# Antibody binding to a clostridial DUF433 protein

The target is a DUF433 domain-containing protein from Clostridia, possibly a single domain of it.

Target sequence: MQEISPGIVVDPEIKGGKPVIKGTRVPVDLLLGKLAGGATYEEVMEEYELTRDQIYAALRFAATVSTPITCNTTGRDLE

Starting antibody Fv: VH: QVQLQESGPGLVKPSETLSLTCTVSGGSINNPLDLWTWIRQSPGKGLEWIGHIFYTGKAYYNPSLKSRLTISIDTSKTQFSLKLSSVTAADTAIYYCVRLDRFLGVDIWGQGTMVTVSS VL: DIQMTQSPSSLSASVGDRVTITCQASQDDDGDLNWYQQKPGKAPKLLIYDASNLQTGVPSRFSGSGSGTDFTFTISSLQPEDIATYFCQHYYDSTSAFGGGTKVEIK

Computed backbone of the complex, before any changes:
Amino acid sequence: MQEISPGIVVDPEIKGGKPVIKGTRVPVDLLLGKLAGGATYEEVMEEYELTRDQIYAALRFAATVSTPITCNTTGRDLE
Amino acid sequence: QVQLQESGPGLVKPSETLSLTCTVSGGSINNPLDLWTWIRQSPGKGLEWIGHIFYTGKAYYNPSLKSRLTISIDTSKTQFSLKLSSVTAADTAIYYCVRLDRFLGVDIWGQGTMVTVSS
Amino acid sequence: DIQMTQSPSSLSASVGDRVTITCQASQDDDGDLNWYQQKPGKAPKLLIYDASNLQTGVPSRFSGSGSGTDFTFTISSLQPEDIATYFCQHYYDSTSAFGGGTKVEIK
């Protein structure tokens, strides 16, 4: 297990190494898909048993990795 | 741009060891979000996941191949490799190396290399 | 070990037709289900990840749905450039498996 951003971990044994919220099996990409689809923070918090700070951690991670004009945050080309 | 290229012998004799190397260029091999993967394709089986390795050296294998299979990574050479022992005609396939992105999913495939197991 | 049953193995349809391909997992394990397109002589290309998320640059006529053990891939209006073989792939933690593939042709 490696914490790649505050509150976000990668563990080969969890979801095939997808970034998940620390202490859960909830993938960050799933969370983003729910929010982008119109789910409220409150709905996501209830469905996945998350705190608002955990949602913020996931959003902060995604913003760092997926900057629209930058390909990567560390040695990665998202072109 | 990141590119992957498979290399190794195209012909391997039965009972010998198939050995392939994937060379990664145009990017790093030390990102925890990347899954360094081997997949093969044969007419009788379609696509078959062989296994994958993380940059840390932790590898996971298809249970049907696990007893004959080693995947390794050399981050200093930006390469990862496949060794499959005791090959038979059933191992004849096109072998692909693949970088699978575990976040927001951009996959990058090598061109594939044909490996024939024949006497 | 999870087994993926993909149906049909081949199909033929007219341009503009709706095309549906299914994959069934042998067990419900909360795994990821991906869909790939492979054109002749080319490596596969990821179209859909985690059952329903469309990969960047993939046309909106492609979609995926399903959960648990039953998954569906749909082309809403088949185009000539969609002639390919399509595969599902299931990932669960440390293992993965592909479906048998579906060859799609134009009548």

The site spans target loop P12 to P19, nearby R25, strand residues Q2 and I4, a helical patch including V28, D29, L32 and F61, and the tail around R76. Antibody residues are marked heavy or light and numbered sequentially along each chain. All structures, and all gains, losses and neutral effects, are computational estimates rather than measurements.

## Light CDR3 and the central target loop

Predicted affinity following heavy L100K/light Y91S turns out far lower than for the starting design. Neither original residue contacts the target steadily, and the variant cannot be placed reliably, so contacts do not explain the loss.

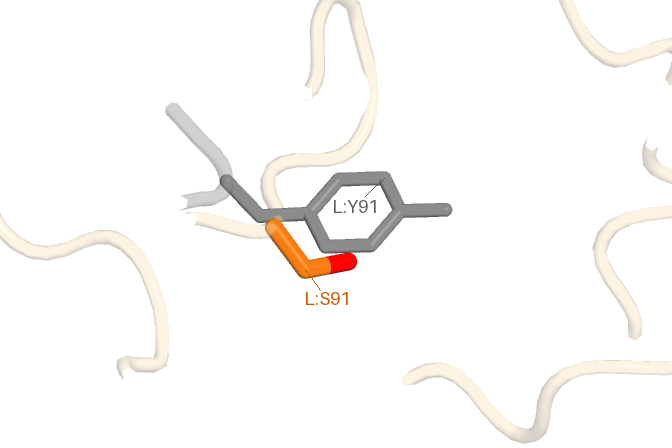
Light Y91S overlaid on the earlier pose, with old side chains gray, new ones orange and target residues blue in close-ups, though none is near enough here. In every panel, a dashed line is a polar contact in that particular model; a bond that most other predictions lack is treated as absent in the text.

Heavy L100V/light D32E/light Y91F improves predicted binding and becomes the running best. Light F91 gains packing against target G16, light E32 keeps the salt bridge to target K18, and heavy V100 makes no lasting contact. Light D50 loses both its bridge to target K18 and its unfavorable approach to target D29. The new packing may help, but no mutation is isolated.

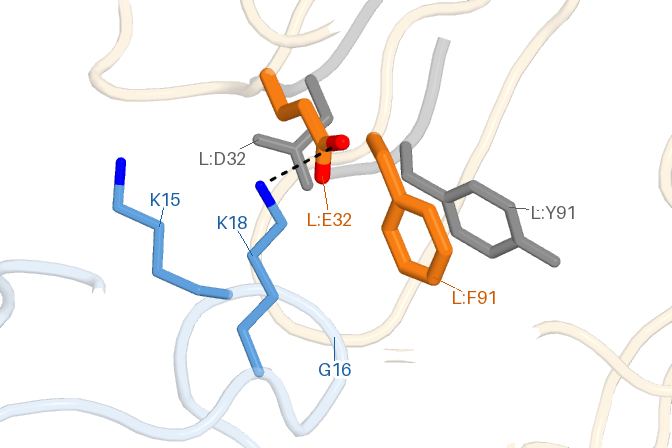
Light D32E/Y91F with target K15, G16 and K18.

With heavy L33V/light D93I, modelled binding goes down sharply. Heavy L33 ordinarily rests on target P19, while light D93 bonds to the backbone of target K15 and G16 and pairs with target R25. The variant's pose is uncertain, but isoleucine can supply neither the charge nor side-chain hydrogen bonds.

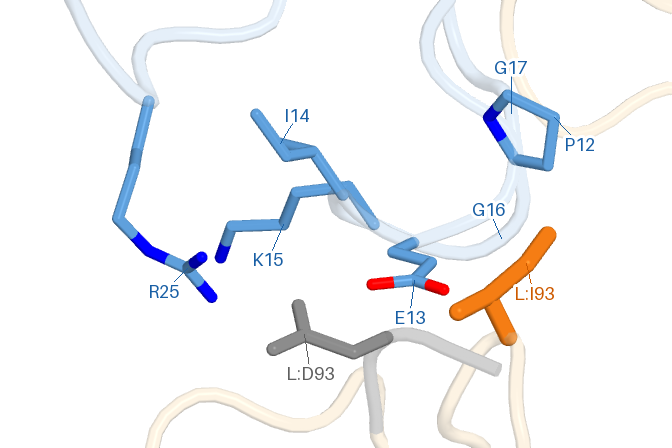
Light D93I overlaid on the earlier pose, with target P12 through G17 and R25.

## The target's tail and the interface rim

Binding after heavy N31S/D34E/G105N is predicted to be much reduced, with no dependable pose. In the running best, heavy N31 bonds to the backbone of target G75, heavy D34 pairs with target R76, and heavy G105 has no steady partner. A disturbed hold on the tail is one possible cause.

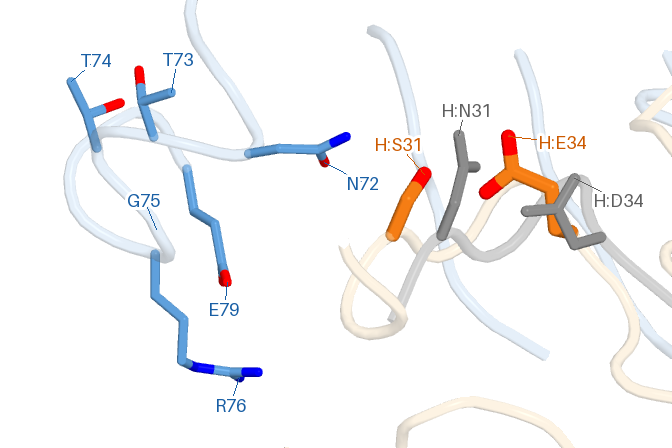
Heavy N31S/D34E with target N72 through R76 and E79.

With heavy D101H/light E32D, the modelled complex seems about as tightly bound, and the running best stays. Heavy H101 gives up the salt bridge to target R76. Light D32 pairs with target K15 as well as K18, while light D50 again approaches the like-charged target D29. These changes may offset one another.

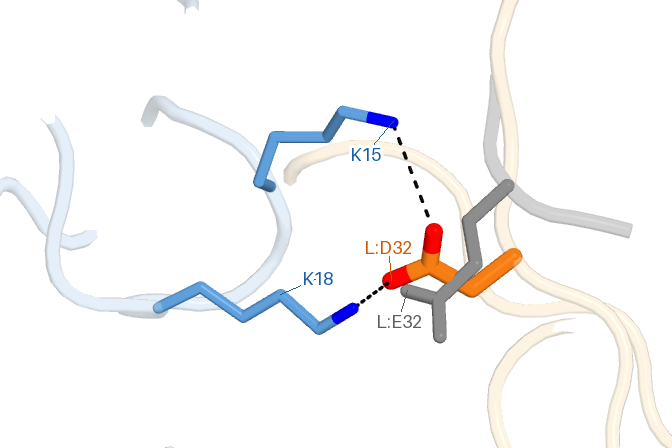
Light E32D with target K15 and K18.

Computed affinity following heavy S28N/heavy D101G/light F91M turns out far lower, and no reliable pose emerges. Heavy S28 has no steady contact to lose, but the other mutations remove an acid facing target R76 and the ring against target G16. Since the previous variant tolerates losing that salt bridge, added loop flexibility or loss of the ring seems a likelier cause.

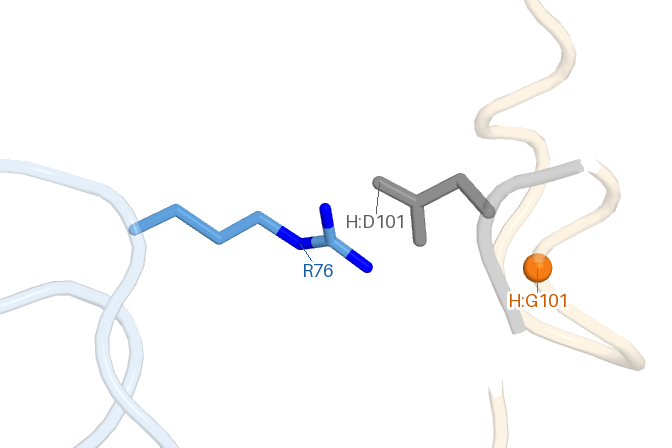
Heavy D101G overlaid on the earlier pose, with target R76.

Heavy I29M/K58T/G105N improves predicted binding, and all three mutations carry forward. Where heavy K58 only grazes target E13, threonine packs against target P12. Heavy N105 adds a hydrogen bond to target D29, and heavy position 29 still makes no steady contact. Either new interaction may help. Heavy G105N also appears in an earlier losing variant, so a combination's result need not apply to each member.

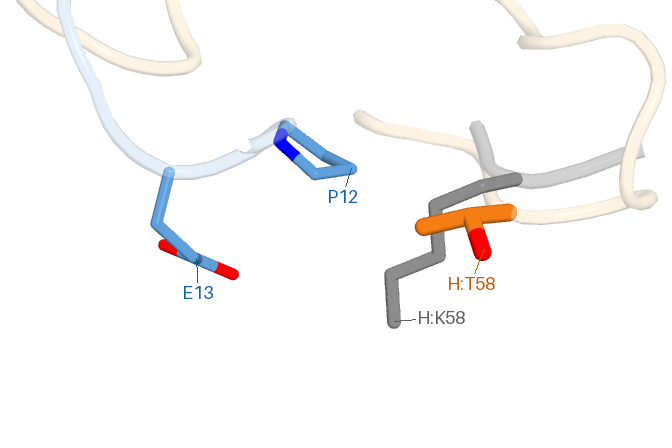
Heavy K58T with target P12 and E13.

## Heavy CDR1 and both CDR3 loops

With heavy N31Q/light D93E/light S94V, predicted binding falls steeply. Heavy Q31 barely reaches target R76, against which asparagine packs. Light E93 keeps the backbone bonds and the bridge to target R25 but loses packing on target E13 and I14, although light V94 now lies against target E13. Preserving charge may not be enough when a longer side chain alters the fit.

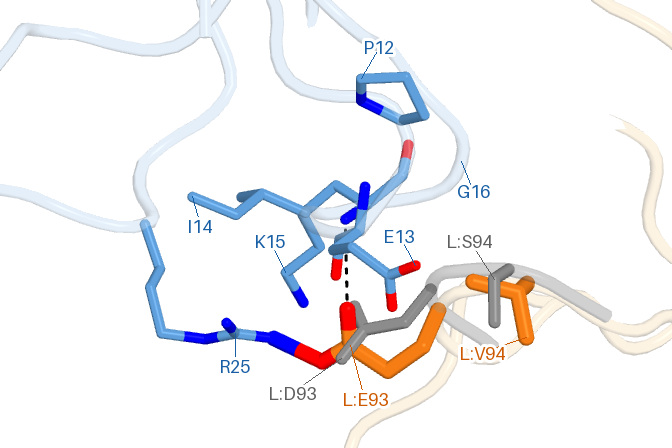
Light D93E/S94V with target P12 through G16 and R25.

Binding after heavy N31L/heavy L33H/light D93H is computed to be reduced. Light H93 loses the bridge to target R25 and trades a bond to the backbone of target K15 for one to target E13. Heavy H33 keeps target P19 but loses target F61. New tail contacts, including heavy L31 on target G75 and heavy R99 paired with target E79, apparently do not compensate.

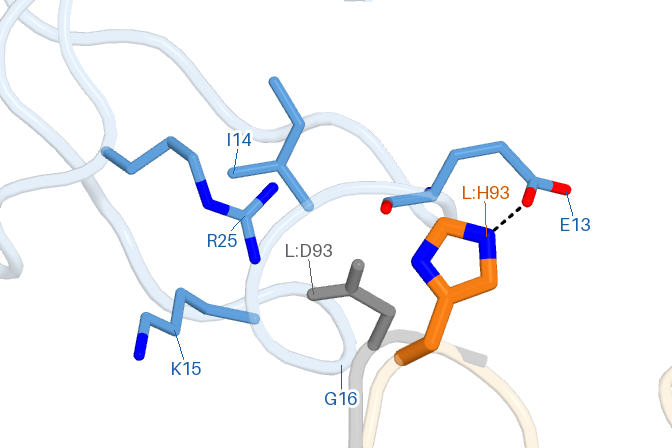
Light D93H with target E13 through G16 and R25.

With heavy P32V/R99Q/L104G, the modelled complex seems far more loosely bound. Heavy V32 packs against target V10 instead of Q2 and I4. Heavy Q99 removes a positive charge near target R76, which ought to help, and heavy position 104 has no steady contact either way. Losing a proline and adding a glycine may loosen the loops.

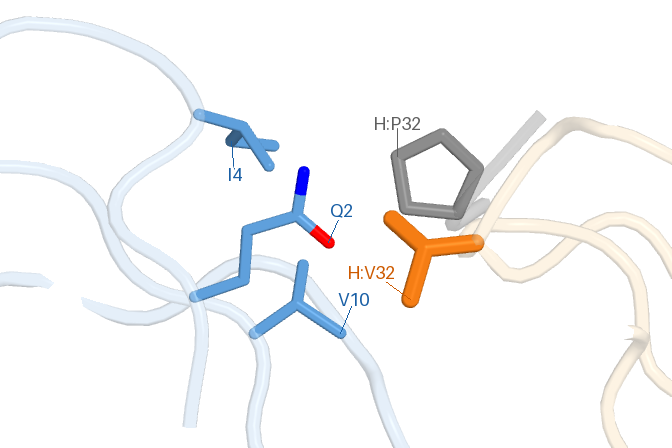
Heavy P32V with target Q2, I4 and V10.

Predicted affinity following heavy D34E/L35M/D101N turns out essentially unchanged, and the variant is not kept. Heavy positions 34 and 101 both lose their salt bridges to target R76, while heavy M35 brushes target G16 as leucine does. Those bridges appear dispensable, perhaps because water competes well for charges on the tail.

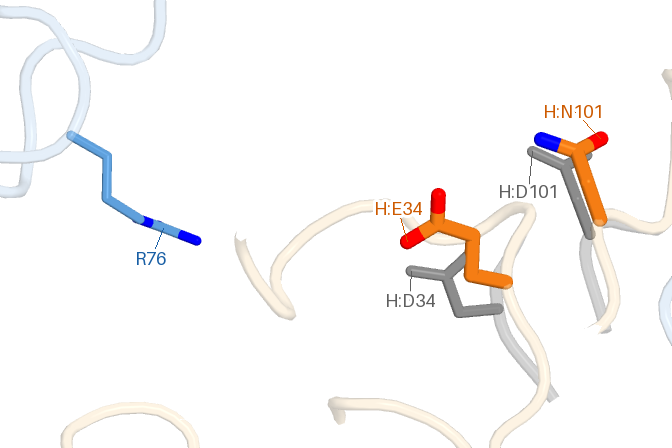
Heavy D34E/D101N with target R76.

## Around target K15 and K18

Heavy R102L/light Y49K greatly weakens predicted binding. Heavy L102 still packs against target G17 and K18 but cannot reproduce arginine's hydrogen bonds to the backbone of target K15 and G16. Light K49 replaces a glancing contact at target D29 with a positive charge near target K18, and heavy N105 loses its bond to target D29. Lost bonds and repulsion may both contribute.

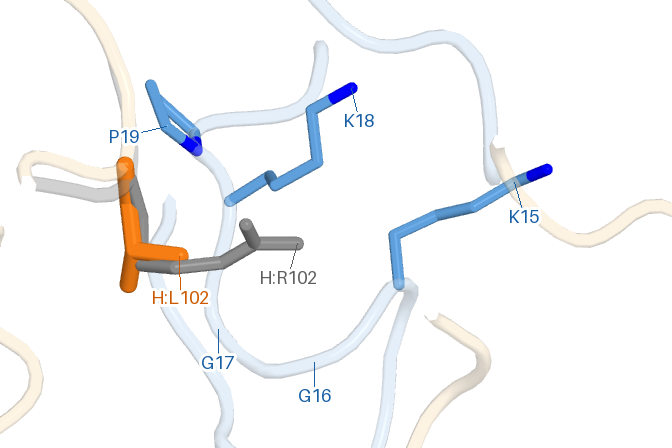
Heavy R102L with target K15 through P19.

With light D30G/E32Q, computed binding drops a long way, leaving no trustworthy pose. In the running best, light D30 pairs with target K15 and R25, and light E32 with target K18. Removing both acids probably costs much of the attraction to this basic patch.

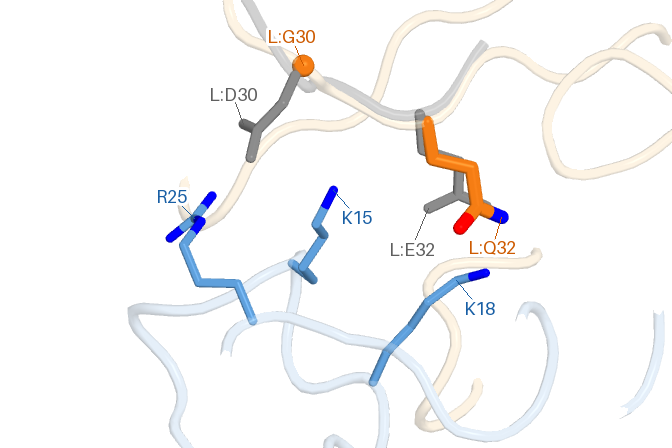
Light D30G/E32Q overlaid on the earlier pose, with target K15, K18 and R25.

Expected binding after heavy L33N/light E32Q is greatly reduced, and the pose is again uncertain. A polar amide replaces the leucine lying on target P19 and F61, and the acid facing target K18 becomes neutral. Asparagine plausibly suits that hydrophobic surface poorly, though the two effects cannot be separated.

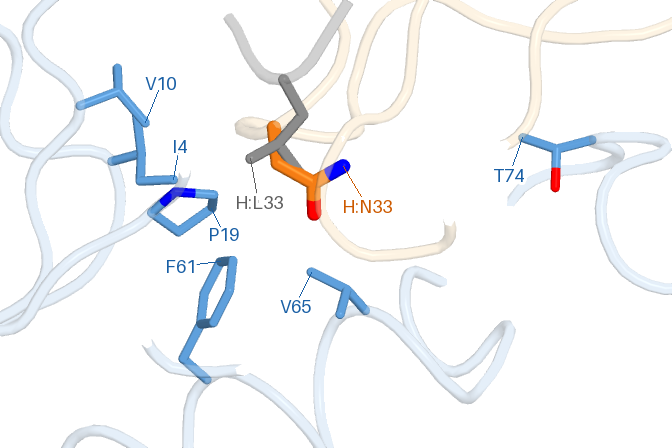
Heavy L33N with target residues including I4, P19 and F61.

With heavy V106T/D107E, the modelled complex seems more tightly bound, making this the running best. Neither position contacts the target steadily before or after. Heavy N105, however, gains a hydrogen bond to target K18 as light E32 loses its bridge to that lysine. The benefit may be indirect, through a shift in heavy CDR3.

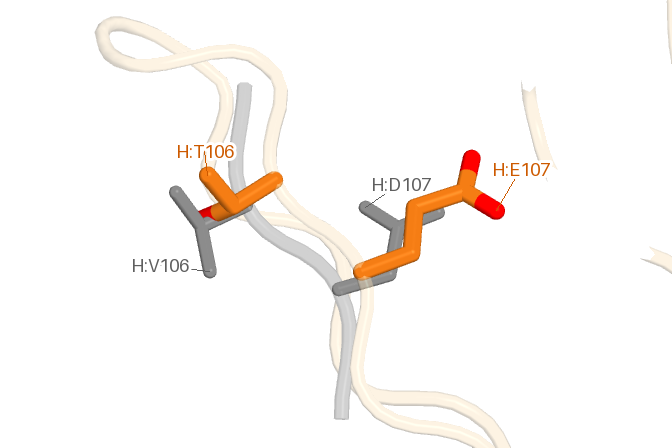
Heavy V106T/D107E, with no target residue near enough to draw.

## Heavy CDR2 and target P12

Predicted affinity following heavy P32Q/Y55G/T58F turns out lower. Heavy Q32 exchanges packing on target I4 for faint contacts, heavy G55 loses the hydrogen bond to target Q2, and heavy F58 still meets target P12. Heavy Y60 also loses its bond to target E13. A weaker hold along this edge may explain the decline.

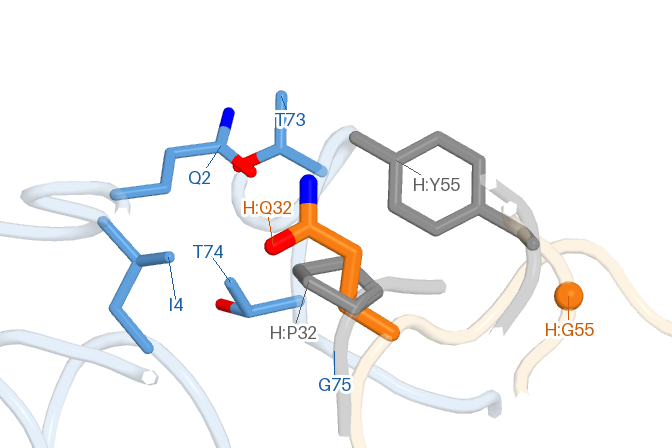
Heavy P32Q/Y55G with target Q2, I4 and T73 through G75.

Heavy F54L/light Y49L weakens computed binding severely. Heavy L54 retains target P12 but no longer covers target G17, while light position 49 swaps a marginal contact with target D29 for one with K18. Heavy L33 and T58 also lose packing on target F61 and P12, respectively. A flat ring may fit against the glycine better than a branched side chain does.

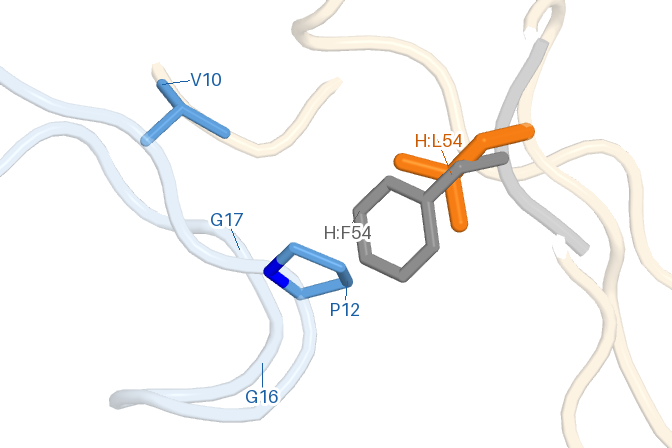
Heavy F54L with target V10, P12, G16 and G17.

## The whole interface

The overall best design carries heavy I29M/K58T/L100V/G105N/V106T/D107E and light D32E/Y91F. It is predicted to bind far better than the start, with a confidently modelled interface.

Final sequence: VH: QVQLQESGPGLVKPSETLSLTCTVSGGSMNNPLDLWTWIRQSPGKGLEWIGHIFYTGTAYYNPSLKSRLTISIDTSKTQFSLKLSSVTAADTAIYYCVRVDRFLNTEIWGQGTMVTVSS VL: DIQMTQSPSSLSASVGDRVTITCQASQDDDGELNWYQQKPGKAPKLLIYDASNLQTGVPSRFSGSGSGTDFTFTISSLQPEDIATYFCQHFYDSTSAFGGGTKVEIK

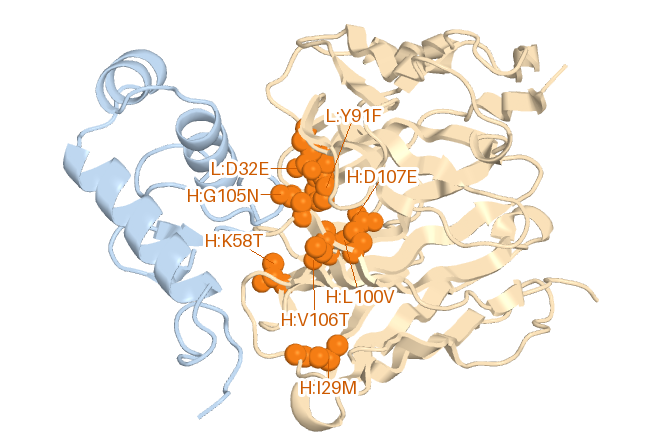
The final complex, with the target pale blue, the antibody pale orange and side chains that differ from the start as orange spheres.

The predictions favor a binder that grips the central loop's backbone through arginine at heavy 102 and aspartate at light 93, with acids at light 30 and 93 facing the basic patch at target K15 and R25. Aromatic rings at heavy 54 and light 91 cover the loop's glycines, and asparagine at heavy 105 links target K18 and D29.

Hydrophobic packing comes from heavy P32, L33 and F103. Heavy F103 fills the helical patch, though its importance is inferred from contacts alone. Heavy Y55, T58 and Y60 hold the edge at target Q2, P12 and E13.

Salt bridges to target R76 appear optional. Although the evidence comes from combined mutations, the predictions argue against replacing light D93 or heavy N31, P32, L33, F54 or R102, neutralizing the light CDR1 acids, adding positive charge near target K18, or introducing glycine into the binding loops.